The starting design is a nanobody modelled against a helix-and-loop patch of the Hpt domain-containing protein from Desulfobacca acetoxidans. Every structure and binding effect described here is a computational prediction, not a measurement.

Target: MDIEAMARELGLERDEFLEILALFLEAGWQDLTALETEFRRGAFEAAAAAAHSLKGAALNLGLQDIASQARQLEQAAKNASLEGVAGRLTSLGEQLRHLGRLAEIQQST

Starting design: QVQLQESGGGLVQAGGSLRLSCAASGNILSDYLSGWYRQAPGKEREFVAAINTDGGTYYADSVKGRFTISRDNAKNTVYLQMNSLKPEDTAVYYCASDLGRYWGQGTQVTVSS

A model of the two together, with the target as the first chain:
């Protein structure tokens, strides 16, 4: 249900959207891993870059909640702030995992 | 089990100085971004200063030039040197590390006018 609505919003066929979603998820997990690593060591320029990349990719797919979380992490990196960072990283991981489950169900059909 | 313990808080006159210490029971202060946050009564906790794993330092605009963060890896301790203190610096100061997964219990700093 949610996959077909997302595809229609982008003007894509379901299978086309699933291919783009799979690429997004692969890059998104890499960006999330970088975000955690770079925040943990305090490499804020690198953390901001990873957040910016994830935000842009999420916006391209209309994934507004993911884009909003990534924007907040980008701002946290710019301000050298740890407040709320761990919770946002956890939330992003859950959202990516949820999308991954949706994509796997659709591909198995 | 990692514990963070702040010390060095107290009452000081405006224009005075204090040095806060944050001691860890493990290597967490050298392995992760670590820093100081503060919470004034009725306000949200805010960022003060941080030191990253490479020794780079970061400061909130309100404390730049007055506060200095440093780390002694041999002692597993992070310091906050606070100079030219103002009444607006009055708060409970917390040490934190590892994305805010570890927090100390805080130390009170009170700056009288």
């Amino acid at each position: 249900m949610d996959i077909e609505a997302m595809a229609r919003e982008l003007g894509l066929e379901r299978d086309e959207f699933l291919e783009i979603l799979a690429l997004f998820l692969e890059a998104g997990w890499q960006d999330l891993t970088a975000l955690e690593t770079e925040f943990r060591r305090g490499a804020f320029e690198a953390a901001a870059a990873a957040a910016h990349s994830l935000k842009g990719a999420a916006l391209n797919l209309g994934l507004q909640d993911i884009a909003s979380q990534a924007r907040q992490l980008e701002q946290a990196a710019k301000n050298a702030s740890l407040e709320g960072v761990a919770g946002r990283l956890t939330s992003l991981g859950e959202q990516l995992r949820h999308l991954g489950r949706l994509a796997e169900i659709q591909q198995s059909t | 089990q990692v514990q963070l313990q702040e010390s060095g808080g107290g009452l000081v006159q405006a224009g005075g100085s204090l040095r806060l210490s944050c001691a860890a029971s493990g290597n967490i202060l050298s392995d992760y971004l670590s820093g100081w946050y503060r919470q004034a009564p009725g306000k949200e906790r805010e960022f003060v200063a941080a030191i990253n794993t490479d020794g780079g330092t970061y400061y909130a605009d309100s404390v730049k030039g007055r506060f200095t963060i440093s780390r002694d890896n041999a002692k597993n301790t992070v310091y906050l040197q606070m100079n030219s203190l103002k009444p607006e610096d009055t708060a409970v100061y917390y040490c934190a590390s590892d994305l805010g997964r570890y927090w100390g219990q805080g130390t009170q700093v009170t700056v009288s006018s």

Numbering runs sequentially along each chain, without an antibody scheme. The binder's CDR1 residues Tyr32 and Leu33 hydrogen-bond to target Arg40, while CDR2 meets target Arg41, Gly42, Phe44 and Ala80. In CDR3, Leu99 packs against the target, and Asp98 and Arg101 form salt bridges with target Arg40 and Glu36, respectively. The framework reaches target Ala80, Leu82 and Glu83. This design is the initial running best.

What does p.Leu33Tyr + p.Gly100Val do?

Prediction: A large loss of affinity is expected. Binder Leu33 rested against target Gly42, Phe44 and Leu82, and Gly100 only grazed target Leu82. Both replacements add bulk and may crowd the interface, but the candidate has no reliable pose to show this.

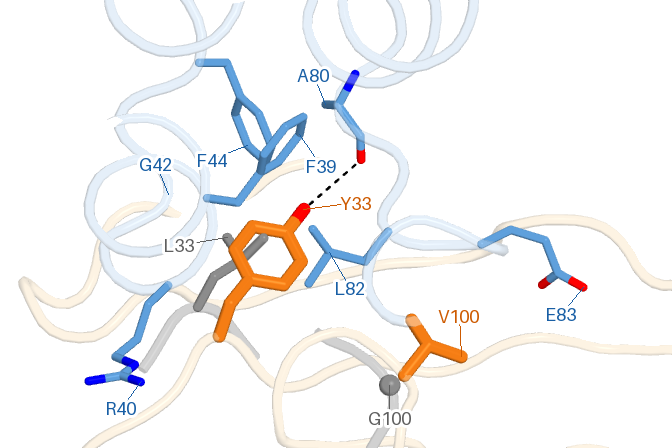
The p.Leu33Tyr + p.Gly100Val edits near target Arg40, Phe44 and Leu82, with old side chains gray, new ones orange and target residues blue. The close-ups each come from a single predicted structure, whose polar contacts are dashed; the text goes by what most predictions agree on, which may be fewer bonds.

How does p.Asp98Ser + p.Leu99Tyr fare in CDR3?

Prediction: Predicted affinity is much lower. Serine cannot reproduce Asp98's salt bridge with target Arg40, and tyrosine may be too large for Leu99's place against target Phe39, Arg40 and Ala86. The pose is uncertain, so either could be responsible.

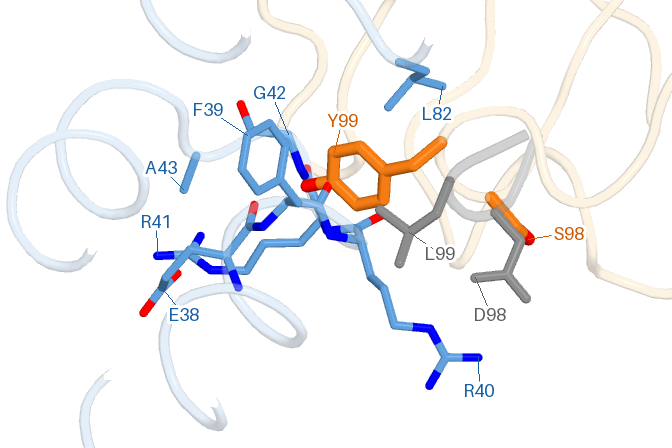
The p.Asp98Ser + p.Leu99Tyr edits, overlaid on the earlier pose, near target Phe39 and Arg40.

What follows from p.Asn52Thr + p.Leu99Pro?

Prediction: The predicted loss is large, and no dependable pose emerges. Binder Asn52 hydrogen-bonded to the backbone of target Gly42, which the shorter threonine may not reach. Proline also restricts the CDR3 backbone where leucine supplied packing.

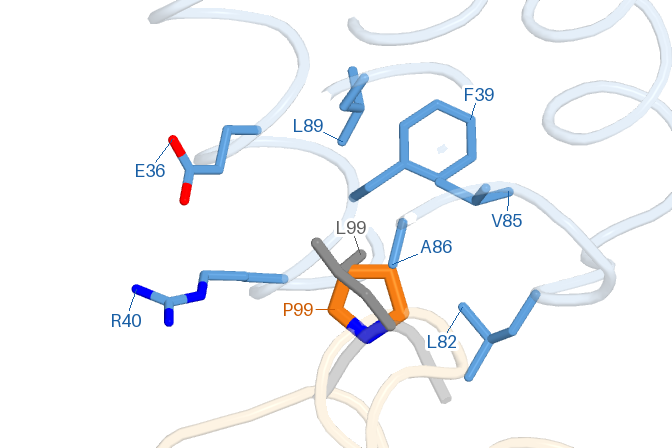
The p.Leu99Pro edit near target Phe39, Arg40 and Ala86.

Where does p.Tyr32Val + p.Asp98Ser + p.Arg101Lys lead?

Prediction: It leads to a steep predicted loss. Binder Tyr32 and Asp98 both held target Arg40 through polar groups that the edits remove or neutralize. Lysine keeps the charge that paired with target Glu36, but the model cannot place this candidate reliably.

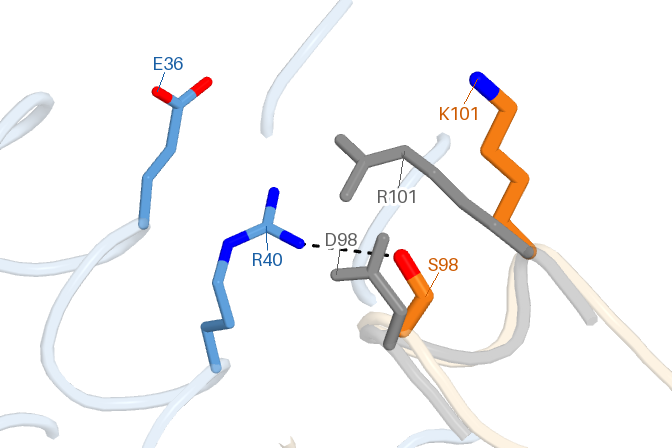
The p.Asp98Ser and p.Arg101Lys edits near target Glu36 and Arg40.

What happens with p.Leu33Asp + p.Asn52Lys?

Prediction: Computed affinity falls sharply. Both original residues touched target Gly42, and Leu33 also covered target Phe44 and Leu82. Charges beside such nonpolar surface can be costly to bury, though the new pose is too uncertain to confirm that.

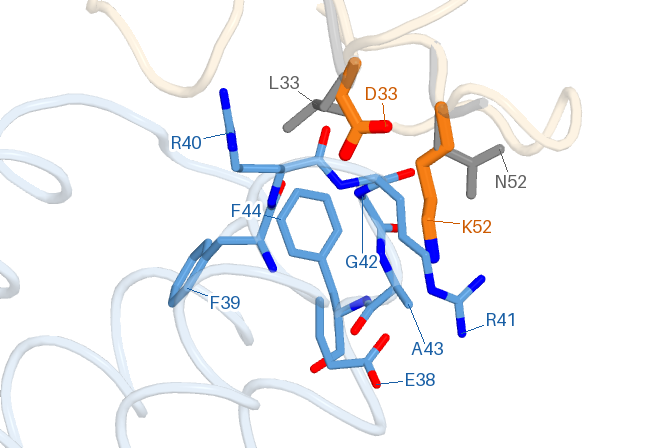
The p.Leu33Asp + p.Asn52Lys edits, overlaid on the earlier pose, near target Gly42 and Phe44.

And p.Leu33Met + p.Leu99His?

Prediction: Predicted affinity is lower, again without a trustworthy pose. Methionine remains nonpolar but is more flexible than leucine, while histidine brings a polar ring to a position that packed against target Phe39. Either may fit less well.

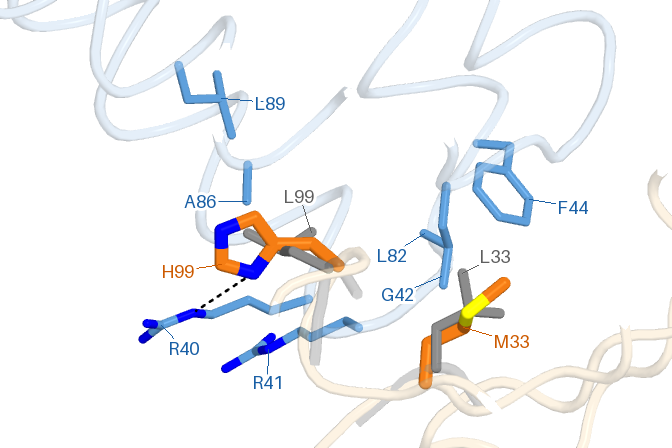
The p.Leu33Met + p.Leu99His edits near target Arg40, Phe44, Leu82 and Ala86.

What comes of p.Tyr32Gln + p.Asp98Thr?

Prediction: This is a predicted loss. Both replacements can form hydrogen bonds, but neither offers target Arg40 the negative charge that Asp98 did. That is a plausible cause, although the candidate's placement is unresolved.

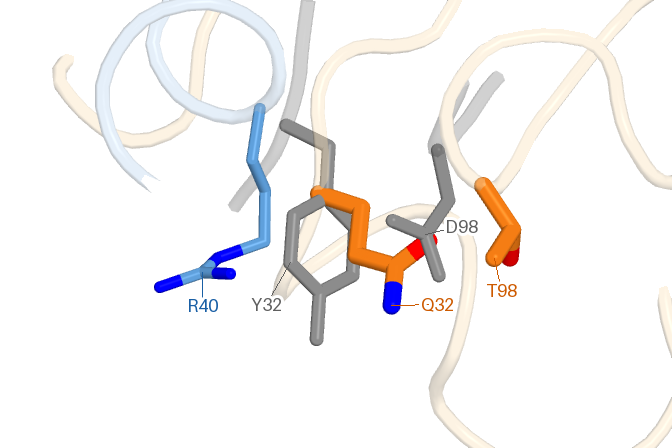
The p.Tyr32Gln + p.Asp98Thr edits near target Arg40.

How about p.Tyr58Phe + p.Asp98Ile?

Prediction: Affinity is predicted to drop a long way. Phenylalanine retains the ring that lay against target Phe44 and Ala80 but lacks the hydroxyl for bonding to target Gly42. Isoleucine cannot form a salt bridge with target Arg40. No firm pose helps separate these effects.

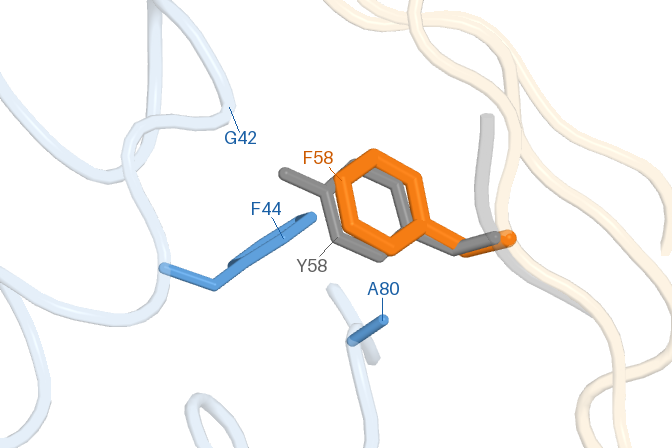
The p.Tyr58Phe edit near target Gly42, Phe44 and Ala80.

What is the effect of p.Leu33Trp + p.Leu99Gln?

Prediction: A large predicted loss results, with no settled pose. Tryptophan may overfill Leu33's space beside target Gly42 and Leu82, while glutamine puts a polar amide where Leu99 met target Phe39 and Ala86.

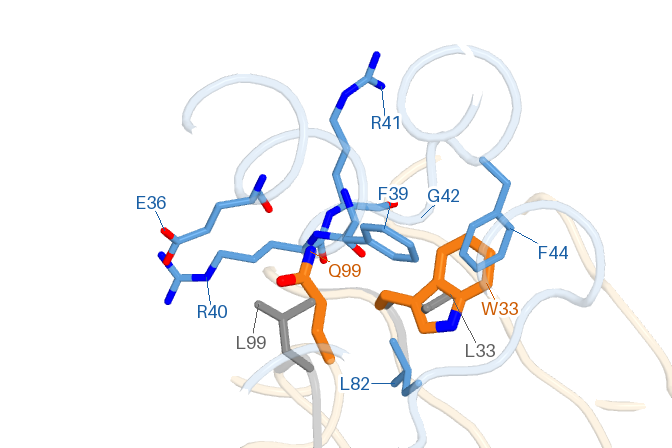
The p.Leu33Trp + p.Leu99Gln edits, overlaid on the earlier pose, near target Phe39, Gly42 and Leu82.

What does p.Leu33Val + p.Gly100Asp bring?

Prediction: The predicted gain is large, and this candidate becomes the running best. Val33 keeps the backbone hydrogen bond to target Arg40 and packs against it, Gly42 and Leu82, while leaving Phe44. Where glycine offered almost nothing, Asp100 lies along target Leu82, Glu83 and Gly84 and hydrogen-bonds to the backbone of Gly84 and Ala86. A short carboxylate is well suited to accepting bonds from backbone NH groups.

In the framework, Phe47 gains contact with target Ser81 and Trp103 with target Glu83, while Tyr37 stops packing against target Leu82. Asp100's bonds are an attractive explanation, but neither edit is tested alone.

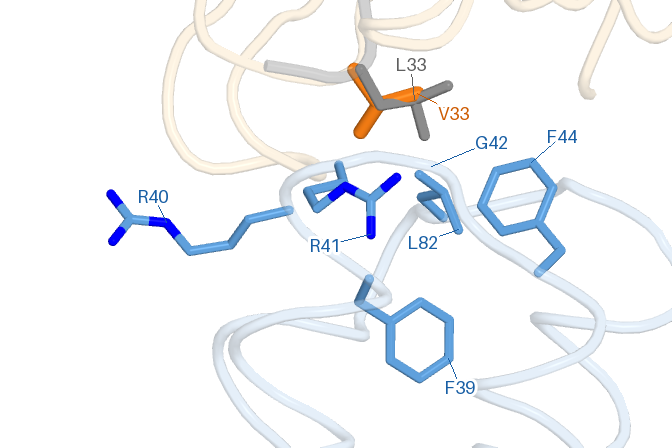
The p.Leu33Val edit near target Arg40, Gly42, Phe44 and Leu82.

From this design, what does p.Asp100Gln + p.Arg101His do?

Prediction: Expected affinity is lower. Gln100 hydrogen-bonds to target Glu83 but gives up the backbone bonds to Gly84 and Ala86. His101 loses the salt bridge with target Glu36, and the binder's Val33, Tyr37 and Phe47 also shed contacts. The new bond apparently cannot compensate.

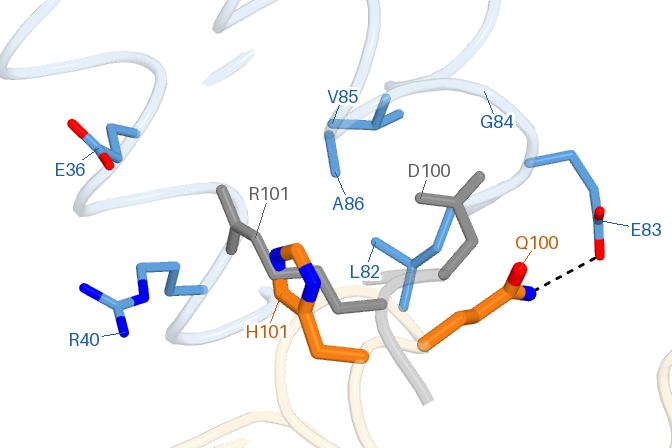
The p.Asp100Gln + p.Arg101His edits near target Glu36, Glu83, Gly84 and Ala86.

What about p.Asp54Leu + p.Tyr58Gly + p.Arg101His?

Prediction: Predicted affinity is far lower. Leu54 and Gly58 make no lasting contact, forfeiting a salt bridge with target Arg41 and packing against target Phe44 and Ala80. His101 touches target Ala86 but no longer pairs with Glu36, and framework Arg45 loses target Glu83. These losses probably add up.

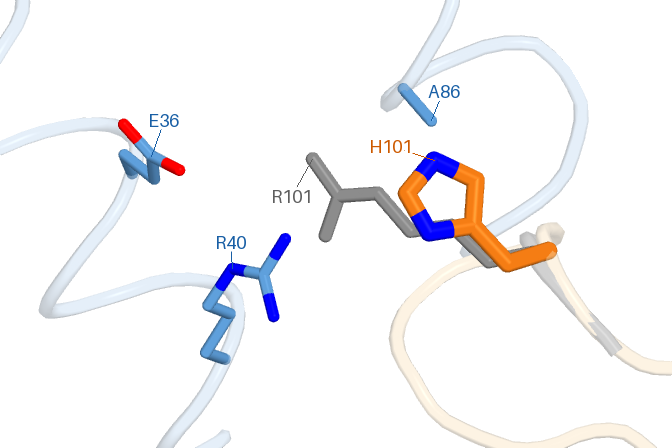
The p.Arg101His edit near target Glu36, Arg40 and Ala86.

How does p.Tyr58Ser + p.Asp100Gln compare?

Prediction: It gives a predicted loss. Ser58 seems too small to reach target Phe44 and Ala80. Gln100 again exchanges the backbone bonds for one to target Glu83, and the same binder residues, Val33, Tyr37 and Phe47, lose contacts. The repetition suggests that glutamine shifts how the binder sits.

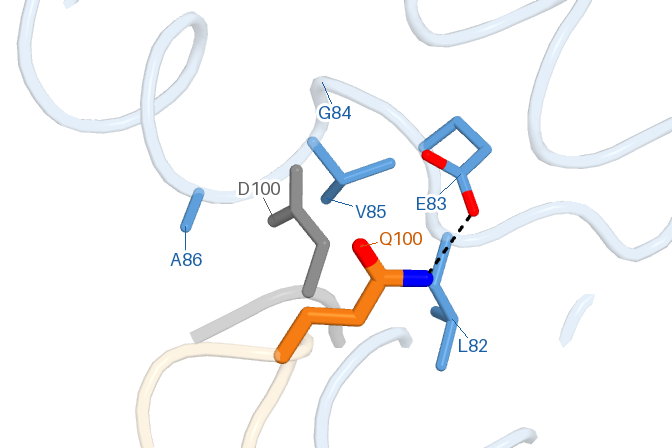
The p.Asp100Gln edit near target Glu83, Gly84 and Ala86.

What results from p.Tyr32Glu + p.Asp100Met?

Prediction: The model predicts a heavy loss. Glutamate might in principle pair with target Arg40, which Tyr32 contacted, but no credible pose supports this. Methionine lacks the carboxylate that bonded to the backbone of target Gly84 and Ala86, a possible cause.

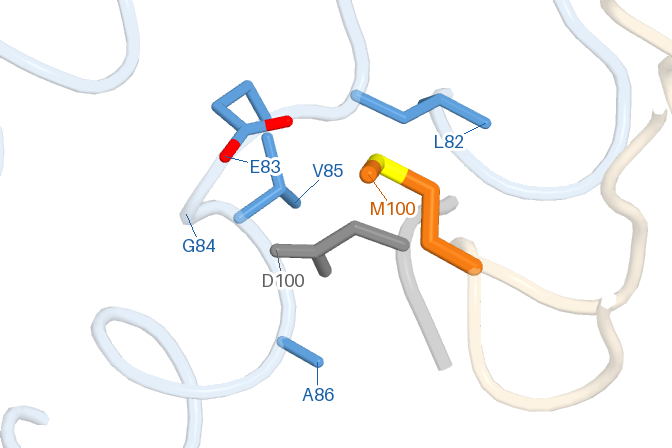
The p.Asp100Met edit near target Leu82, Gly84 and Ala86.

What does p.Thr53Val + p.Tyr58Trp do in CDR2?

Prediction: Predicted affinity is higher, so both edits join the running best. Val53 keeps its packing and backbone hydrogen bond with target Arg41, losing the bond from threonine's hydroxyl. Trp58 meets target Phe44 and Ala80, as tyrosine did. Its broader ring may cover them better, but the contacts alone do not explain the gain.

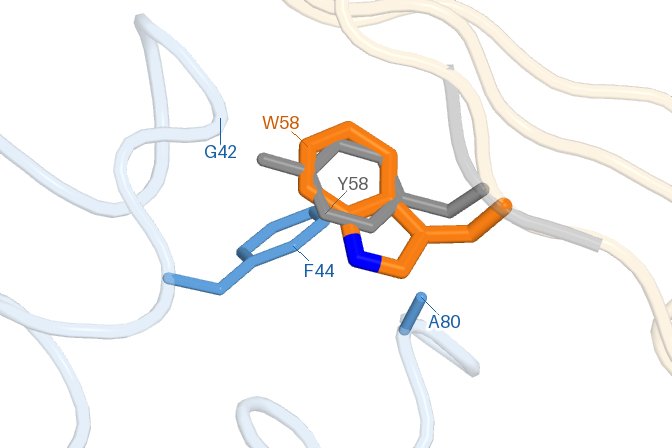
The p.Tyr58Trp edit near target Gly42, Phe44 and Ala80.

What happens next with p.Trp58Asp + p.Arg101Leu?

Prediction: Computed affinity is much lower. Asp58 still touches target Phe44 and Ala80, but a small charged group is probably a poor partner for them. Leu101 keeps contact with target Ala86 without the Glu36 salt bridge, and binder Tyr32 loses its hydrogen bond to target Arg40.

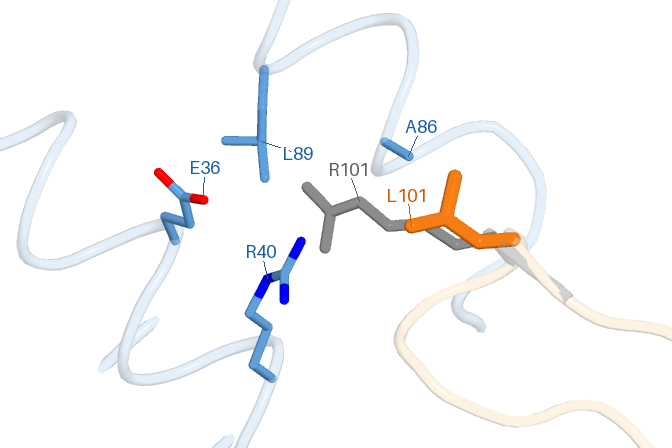
The p.Arg101Leu edit near target Glu36, Arg40 and Ala86.

And with p.Asp98Glu + p.Arg101Leu?

Prediction: A large loss is predicted. Glu98 preserves the salt bridge with target Arg40, but Leu101 again leaves target Glu36 unpaired. Binder Tyr32 loses its bond to Arg40, and Val33 trades packing against Arg40 for target Phe44. Arg101 thus appears valuable despite lying near the like-charged Arg40, though the longer Glu98 may contribute to the loss.

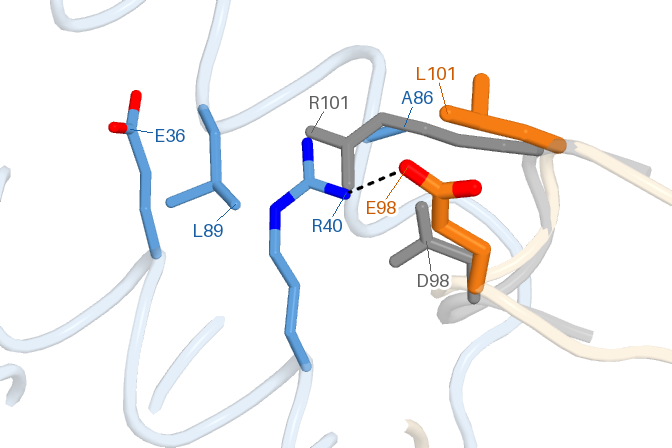
The p.Asp98Glu + p.Arg101Leu edits near target Glu36 and Arg40.

Where does p.Tyr32Trp + p.Ala50Val + p.Val53Leu leave the design?

Prediction: Affinity is expected to fall. Trp32 only brushes target Arg40. Val50 reaches target Phe44, whereas alanine grazed Ala80, but Leu53 loses the backbone bond to target Arg41. Binder Val33 loses its own to Arg40, along with packing against target Gly42 and Leu82. The added bulk may push the backbones apart.

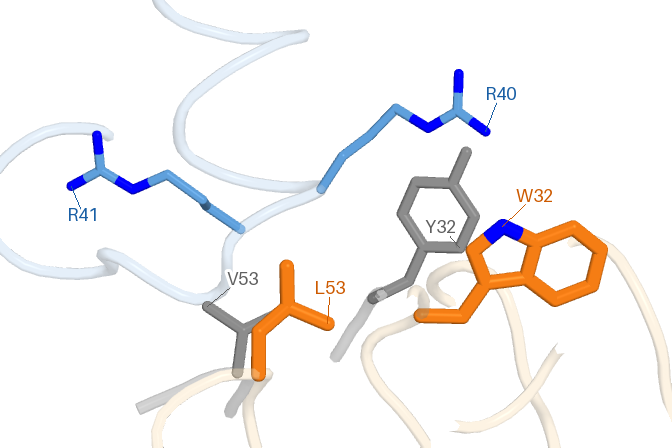
The p.Tyr32Trp and p.Val53Leu edits near target Arg40 and Arg41.

What comes of p.Asp31His + p.Tyr32Val + p.Leu99Val?

Prediction: A predicted gain carries all three into the running best. His31, like the aspartate before it, scarcely meets target Arg40, and Val32 gives up tyrosine's hydrogen bond and packing there. Val99 keeps target Phe39 and Arg40 while exchanging Ala86 for Leu82 and Val85. That nonpolar fit may drive the gain, though no edit is isolated. Since valine at 32 is tolerated here, its earlier loss may have owed more to the accompanying edits.

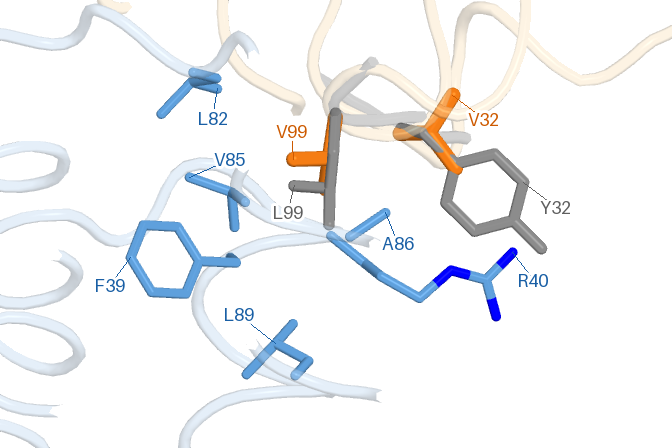
The p.Tyr32Val and p.Leu99Val edits near target Phe39, Arg40, Leu82 and Val85.

This candidate is the best overall, with a confidently modelled interface and much higher predicted affinity than the start. It carries p.Asp31His + p.Tyr32Val + p.Leu33Val + p.Thr53Val + p.Tyr58Trp + p.Leu99Val + p.Gly100Asp.

Final design: QVQLQESGGGLVQAGGSLRLSCAASGNILSHVVSGWYRQAPGKEREFVAAINVDGGTWYADSVKGRFTISRDNAKNTVYLQMNSLKPEDTAVYYCASDVDRYWGQGTQVTVSS

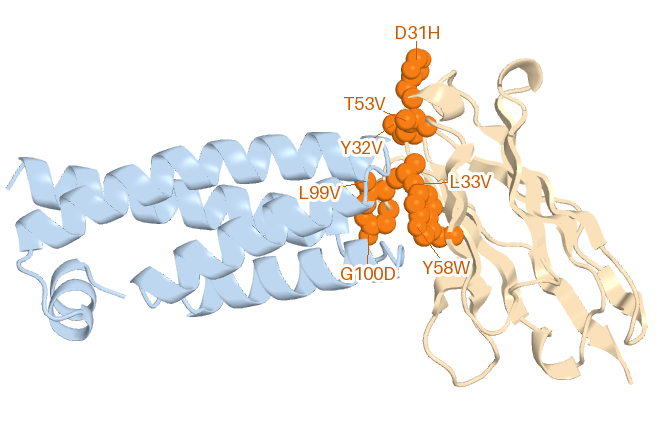
The final complex, with the target pale blue, the binder pale orange and side chains that differ from the start as orange spheres.

For this target, the predictions favor compact nonpolar side chains at binder positions 33, 53 and 99, with 33 and 53 hydrogen-bonding through their backbones to target Arg40 and Arg41. They favor a broad aromatic at 58 against target Phe44 and Ala80, and aspartate at 100 for the backbone of target Gly84 and Ala86. The best design also retains salt bridges from binder Asp98, Arg101, Asp54 and Arg45 to target Arg40, Glu36, Arg41 and Glu83, respectively, plus backbone bonds from Asn52 to target Gly42 and Tyr37 to target Leu82. Position 32 need not be aromatic.

The predictions disfavor bulky or polar residues at 33 and 99, small ones at 58, glutamine or methionine replacing Asp100, and removal of the charge at 98 or 101. Because every candidate combines edits, each of these preferences remains an inference.